# Side-chain replacements in a minibinder against LGG-2

The target was LGG-2, an Atg8-family autophagy protein from Caenorhabditis elegans. Its site combined an exposed strand, hydrophobic pockets on either side and a largely basic rim.

Target sequence: MSGNRGGSYISGIVPSFKERRPFHERQKDVEEIRSQQPNKVPVIIERFDGERSLPLMDRCKFLVPEHITVAELMSIVRRRLQLHPQQAFFLLVNERSMVSNSMSMSNLYSQERDPDGFVYMVYTSQPAFG

Starting binder, 76 residues: EAEIEAEVEAILARAARRFRDYRRRGLTTARLLVELADRLGEWDDVASGNPAATGASWEEIRRRLRPPIRRYLRRR

In silico complex, binder last:
Amino acid sequence: MSGNRGGSYISGIVPSFKERRPFHERQKDVEEIRSQQPNKVPVIIERFDGERSLPLMDRCKFLVPEHITVAELMSIVRRRLQLHPQQAFFLLVNERSMVSNSMSMSNLYSQERDPDGFVYMVYTSQPAFG
Amino acid sequence: EAEIEAEVEAILARAARRFRDYRRRGLTTARLLVELADRLGEWDDVASGNPAATGASWEEIRRRLRPPIRRYLRRR
Repeated sequence: MSGNRGGSYISGIVPSFKERRPFHERQKDVEEIRSQQPNKVPVIIERFDGERSLPLMDRCKFLVPEHITVAELMSIVRRRLQLHPQQAFFLLVNERSMVSNSMSMSNLYSQERDPDGFVYMVYTSQPAFG
Repeated sequence: EAEIEAEVEAILARAARRFRDYRRRGLTTARLLVELADRLGEWDDVASGNPAATGASWEEIRRRLRPPIRRYLRRR
């Protein structure tokens, strides 16, 4: 029997947003906020599950102006995490490699939104490894 | 109203007990704040957000929680 199954008890692991909220509640959140603020994109930003060097954020559910770029969003998240300017930081969409840094959030939303209506992102200190 | 402020203090008292329990168990402040924001239905407007509160004192957390709690109570 694998002793490493006990490794899943690592203190401080936060259950993902999808694990905490059922689909219909997530979808309802999006429907409500999109009707109230149609020029904002609903985004979930979480720390990559294997990440060890970047801190956890104290929020995961964000409204992002649709006109800003992925690069601008990365800069905002870096600042909120108070990262040293030379610290490695990557923002992945749907747990994949980066989309173009120049892509607007409105374009990203149309291309990458989840069935529940959120765009899901994770941040990591290392690029996705194939 | 004064009734809302009394309920704010009651919610904060319950959150304080949870905060002390989380600290005793080694859970991070960030985890508690994520879970509380979820329960309060809060969105973070990325343009106006503050730096992450990853080591904040309970008093700072208390101050940051009051507006979201008021919004929650006014909605129900």

Initially, binder W43 to V46 lay along target K61 to L63, while the binder's second helix rested against target D58 and R59. All structures and binding outcomes here came from a prediction model, and none was measured experimentally. Each mutant carried one binder replacement and was compared with the working design, meaning the best so far.

## G49→V

Binder G49, in the long interface loop, grazed target R80. The valine mutant ranked far lower. The model could not place it confidently, so no contacts explain the drop, though the loop may need glycine's flexibility or small size.

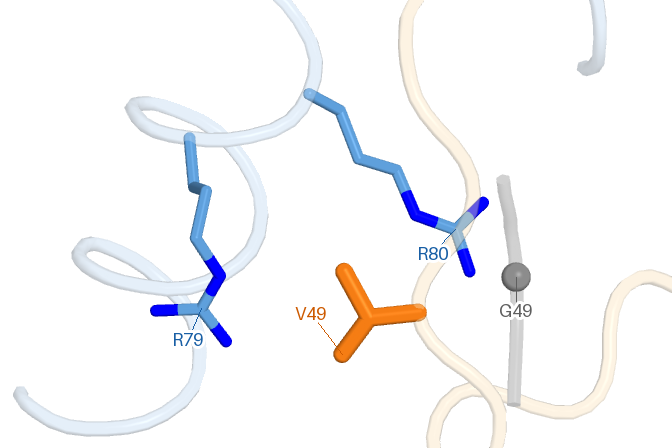
G49→V, with the old residue in gray, the new one in orange, and target R79 and R80 in blue. Throughout, dashed lines are the polar contacts of just the one model drawn; the discussion ignores those that don't recur across predictions.

## V34→W

On the binder's second helix, V34 packed against target D58 and R59. Tryptophan made the design much less likely to bind, by the model. No reliable pose emerged, perhaps because the large ring could not fit so close to the target loop.

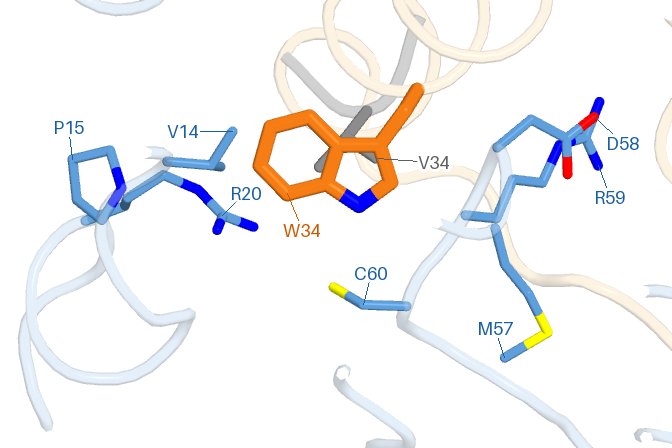
V34→W among target residues including R20, D58, R59 and C60.

## P51→V

Binder loop residue P51 leaned on target Q82. With valine, the ranking hardly moved, and proline stayed. Valine reached Q82 too, suggesting that this contact did not require the proline ring.

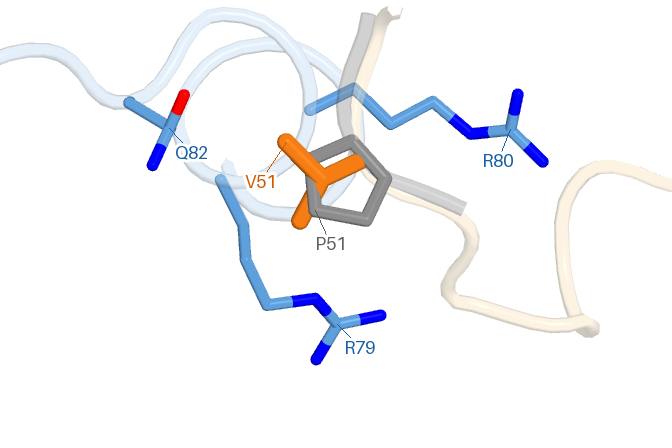
P51→V beside target R79, R80 and Q82.

## D45→V

In the binder loop, D45 formed a salt bridge with target K40. This mutant ranked far below the working design and had no dependable pose. Losing the charge pair probably hurt, although valine's branched shape may also have suited the loop poorly.

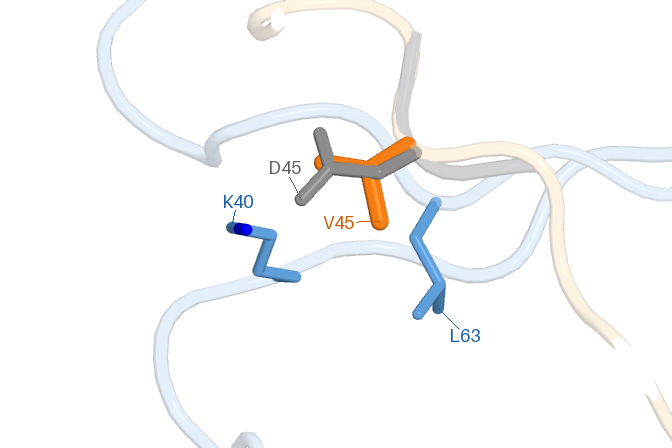
D45→V with target K40 and L63.

## A37→D

Binder A37, on the second helix, sat against target R59. By the model, aspartate left the design far less likely to bind. Its placement was uncertain, but a snug spot for a methyl group may not accommodate a carboxylate, even beside an arginine.

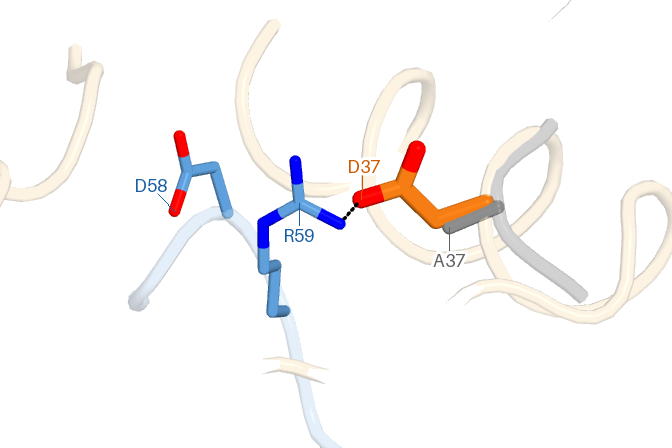
A37→D next to target D58 and R59.

## G26→L

G26, in the loop before the binder's second helix, had no consistent target contact. The leucine mutant ranked much lower, with no trustworthy pose. Contacts offer no explanation; possibly the turn needed backbone angles that favor glycine.

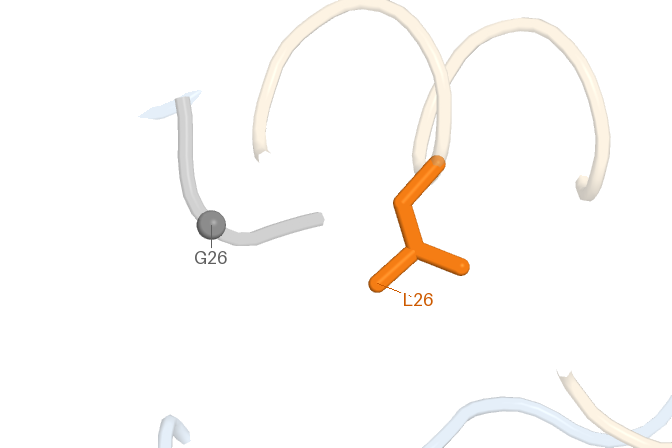
G26→L, with the old binder laid onto the new pose and no target residue close enough to draw.

## T28→P

Binder T28, in the same loop, only brushed target L56. Proline ranked higher and entered the working design. Its ring packed against target L56, while binder A30 lost that contact. Proline may have helped by supplying a nonpolar surface and stiffening the approach to the helix.

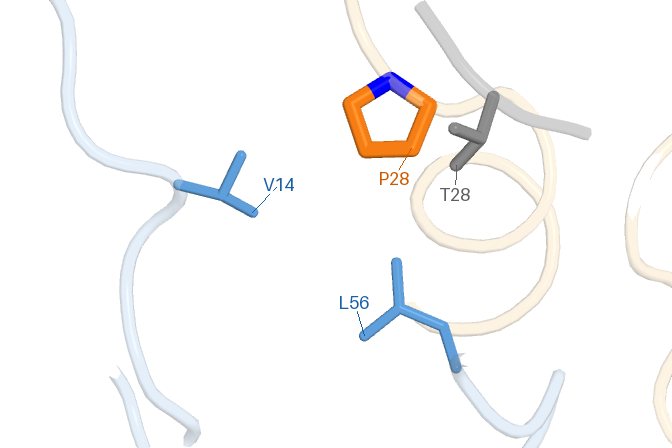
T28→P near target V14 and L56.

## D45→E

Binder D45 still paired with target K40. Lengthening it to glutamate made binding less likely, by the model. E45 retained the salt bridge and added a hydrogen bond to target Q37, so the contacts do not explain the loss. Together with the valine result, this suggests a preference for aspartate's particular geometry.

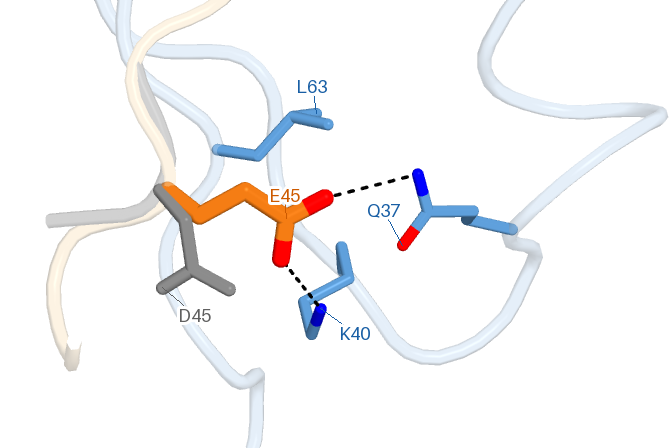
D45→E with target Q37, K40 and L63.

## N50→A

Binder loop residue N50 hydrogen-bonded through its backbone to target R80. Alanine ranked about level and was not adopted. The bond survived, as might be expected for a contact that did not use the side chain.

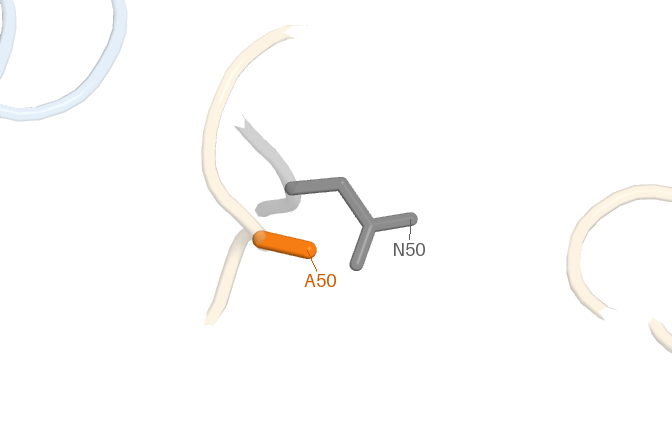
N50→A, with no target residue near enough to show.

## E42→L

In the binder loop, E42 made only glancing contact with target K61. The leucine mutant ranked lower. L42 merely skimmed target R59 and K61, and binder D38 lost its salt bridge to target R21. The replacement probably gave up a useful charge near a basic surface without burying the leucine.

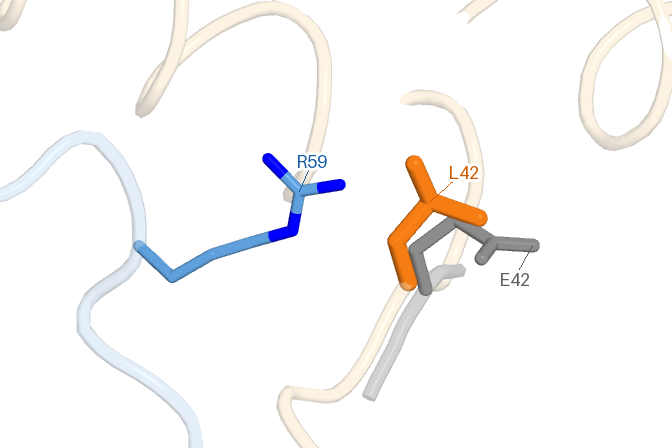
E42→L beside target R59.

## V34→D

Binder V34 now packed against target D58, R59 and C60. With aspartate, the design was more likely to bind, by the model, and this replacement was carried forward alongside P28.

D34 formed a salt bridge with target R20 and a hydrogen bond to the backbone of target C60. It still packed against R59 and C60, and its own backbone bonded to that of D58. A compact acid apparently satisfied polar groups in a space too tight for tryptophan.

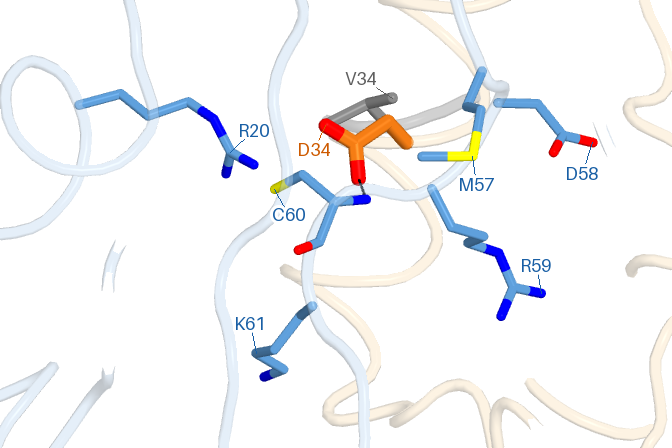
V34→D with target R20 and the stretch from M57 to K61.

## L33→K

L33, on the binder's second helix, rested on target D58. Lysine probably ranked lower, though the result was uncertain, and leucine stayed. K33 kept the packing and added a salt bridge to D58, while binder A53 lost its backbone hydrogen bond to that residue. The new pair may not have repaid the changes around it.

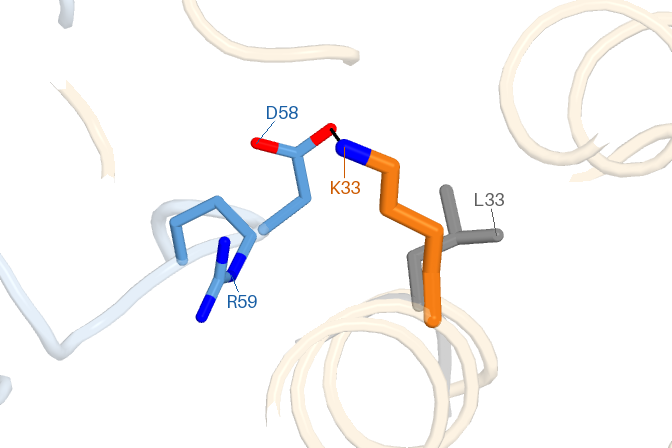
L33→K near target D58 and R59.

## R31→W

From the second helix, binder R31 touched target V14 and L56 and hydrogen-bonded to the backbone of target P15. Tryptophan ranked slightly lower. It packed against target I10, V14 and L56 but lacked the hydrogen bond. Another bulky side chain seemingly offered no advantage here, despite the added hydrophobic contact.

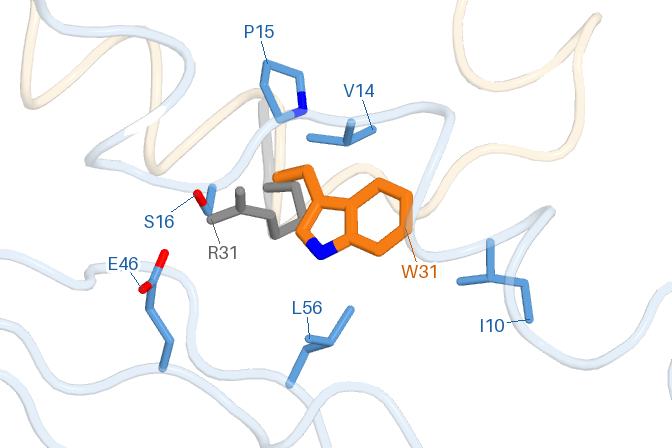
R31→W among target residues including I10, V14, P15 and L56.

## S48→Q

Binder loop residue S48 lay just within reach of target R80. Glutamine left the design about as likely to bind, by the model, so serine remained. Q48 found no lasting contact, suggesting that this side chain mattered little.

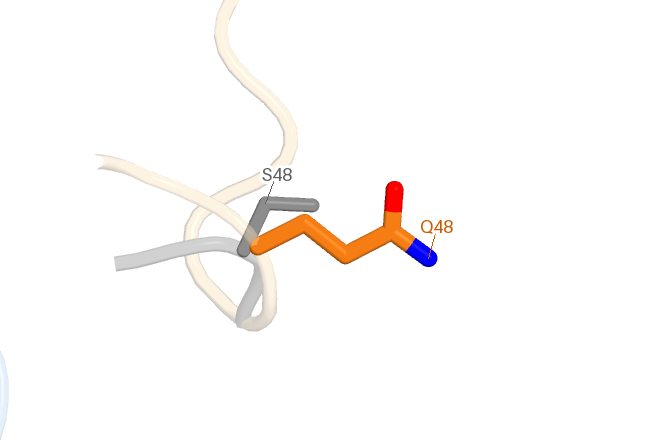
S48→Q, with no target residue within drawing distance.

## D44→Q

Binder loop residue D44 packed against target R59 and F62, paired its backbone with K61 and L63, and formed a salt bridge with R80. The ranking was essentially unchanged with glutamine, which was not kept. Q44 preserved the packing and backbone bonds and touched target R80 without a salt bridge. Backbone pairing therefore seemed more important than charge.

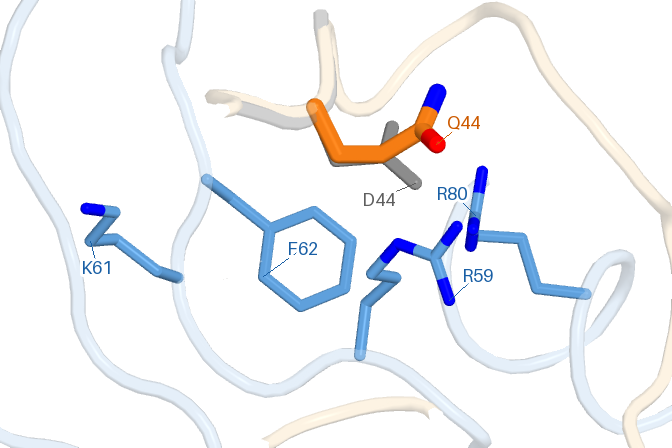
D44→Q with target R59, K61, F62 and R80.

## T54→I

Further along the binder loop, T54 lightly touched target L56. Isoleucine ranked about the same, and the working design kept threonine. I54 packed against target P55, a contact perhaps too peripheral to matter.

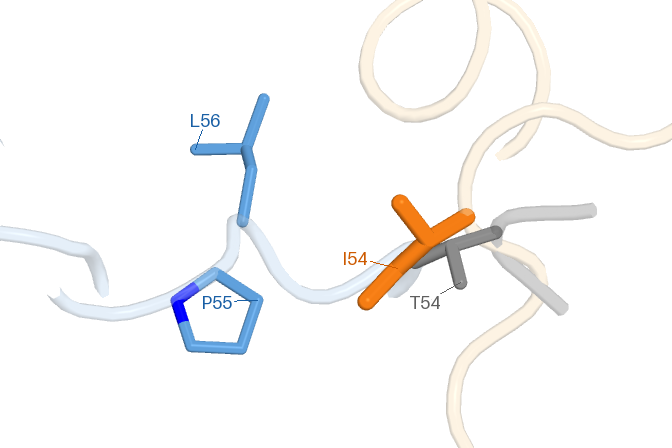
T54→I beside target P55 and L56.

## R31→A

Binder R31 still contacted target V14, L56 and the backbone of P15. Trimming it to alanine ranked higher, and the mutant became the working design. A31 gave up those contacts and packed against target Y9. Given the slight loss with tryptophan, a small residue may have let the target's N-terminal segment settle against the helix.

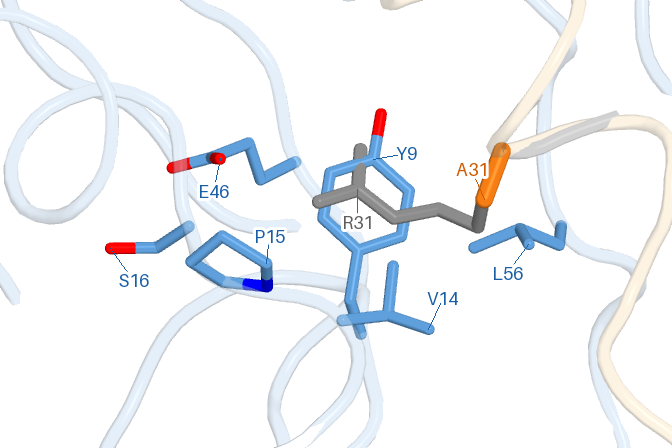
R31→A among target residues including Y9, V14, P15 and L56.

## V46→Y

Binder loop residue V46 nestled against target F62, V64 and I76 and paired its backbone with L63. Tyrosine made the design far less likely to bind, by the model, and was dropped. Y46 touched target P65, I68 and I76 and lost the backbone bond, while binder D45 lost its bridge to target K40. The ring was probably too large for the pocket and displaced the loop.

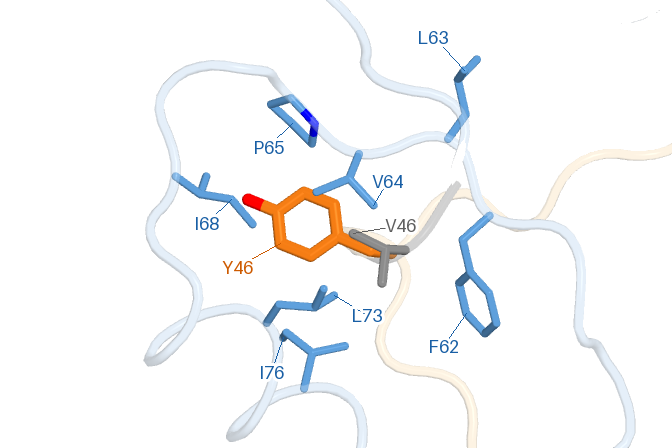
V46→Y with target residues including F62, L63, V64, P65, I68 and I76.

## The design with T28→P/R31→A/V34→D

The best design overall carried T28→P/R31→A/V34→D. It ranked far higher than the start, and its interface was predicted with confidence.

Final sequence: EAEIEAEVEAILARAARRFRDYRRRGLPTAALLDELADRLGEWDDVASGNPAATGASWEEIRRRLRPPIRRYLRRR

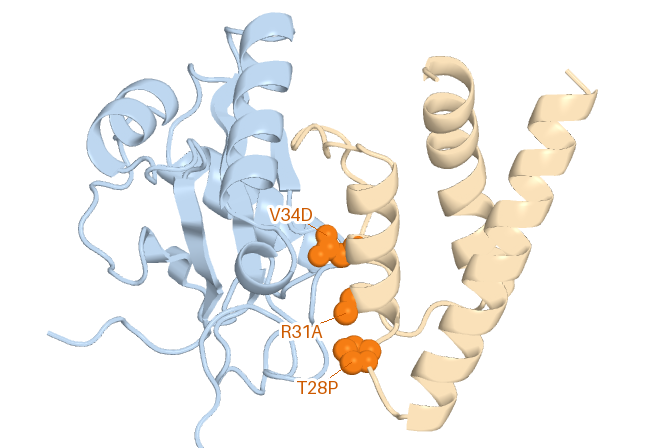
The whole final complex, with the target pale blue, the binder pale orange and the side chains of T28→P/R31→A/V34→D as orange spheres.

## What this target wants from a binder

The predictions favored a loop paired with the target strand through the backbones of binder positions 44 and 46. Binder W43 filled the pocket around target I33, P42, L63 and F118, although no mutant tested it. Position 46 suited a compact hydrophobic residue, and position 45 suited aspartate facing target K40. Position 44 accepted either aspartate or glutamine.

Around the binder's second helix, the model favored proline at 28 against target L56, alanines at 31 and 37, and aspartate at 34 reaching target R20 and Y9. Binder D38, never varied, added salt bridges to target R20, R21 and K61. The replacements tried at binder positions 48, 50, 51 and 54 made little difference.

The predictions argued against large aromatics at binder positions 34 and 46, branched hydrophobic residues in place of G26, E42, D45 or G49, and aspartate at 37. An opposite charge nearby was not enough to raise predicted binding: the added acid that helped also had room to pack and a backbone partner for hydrogen bonding.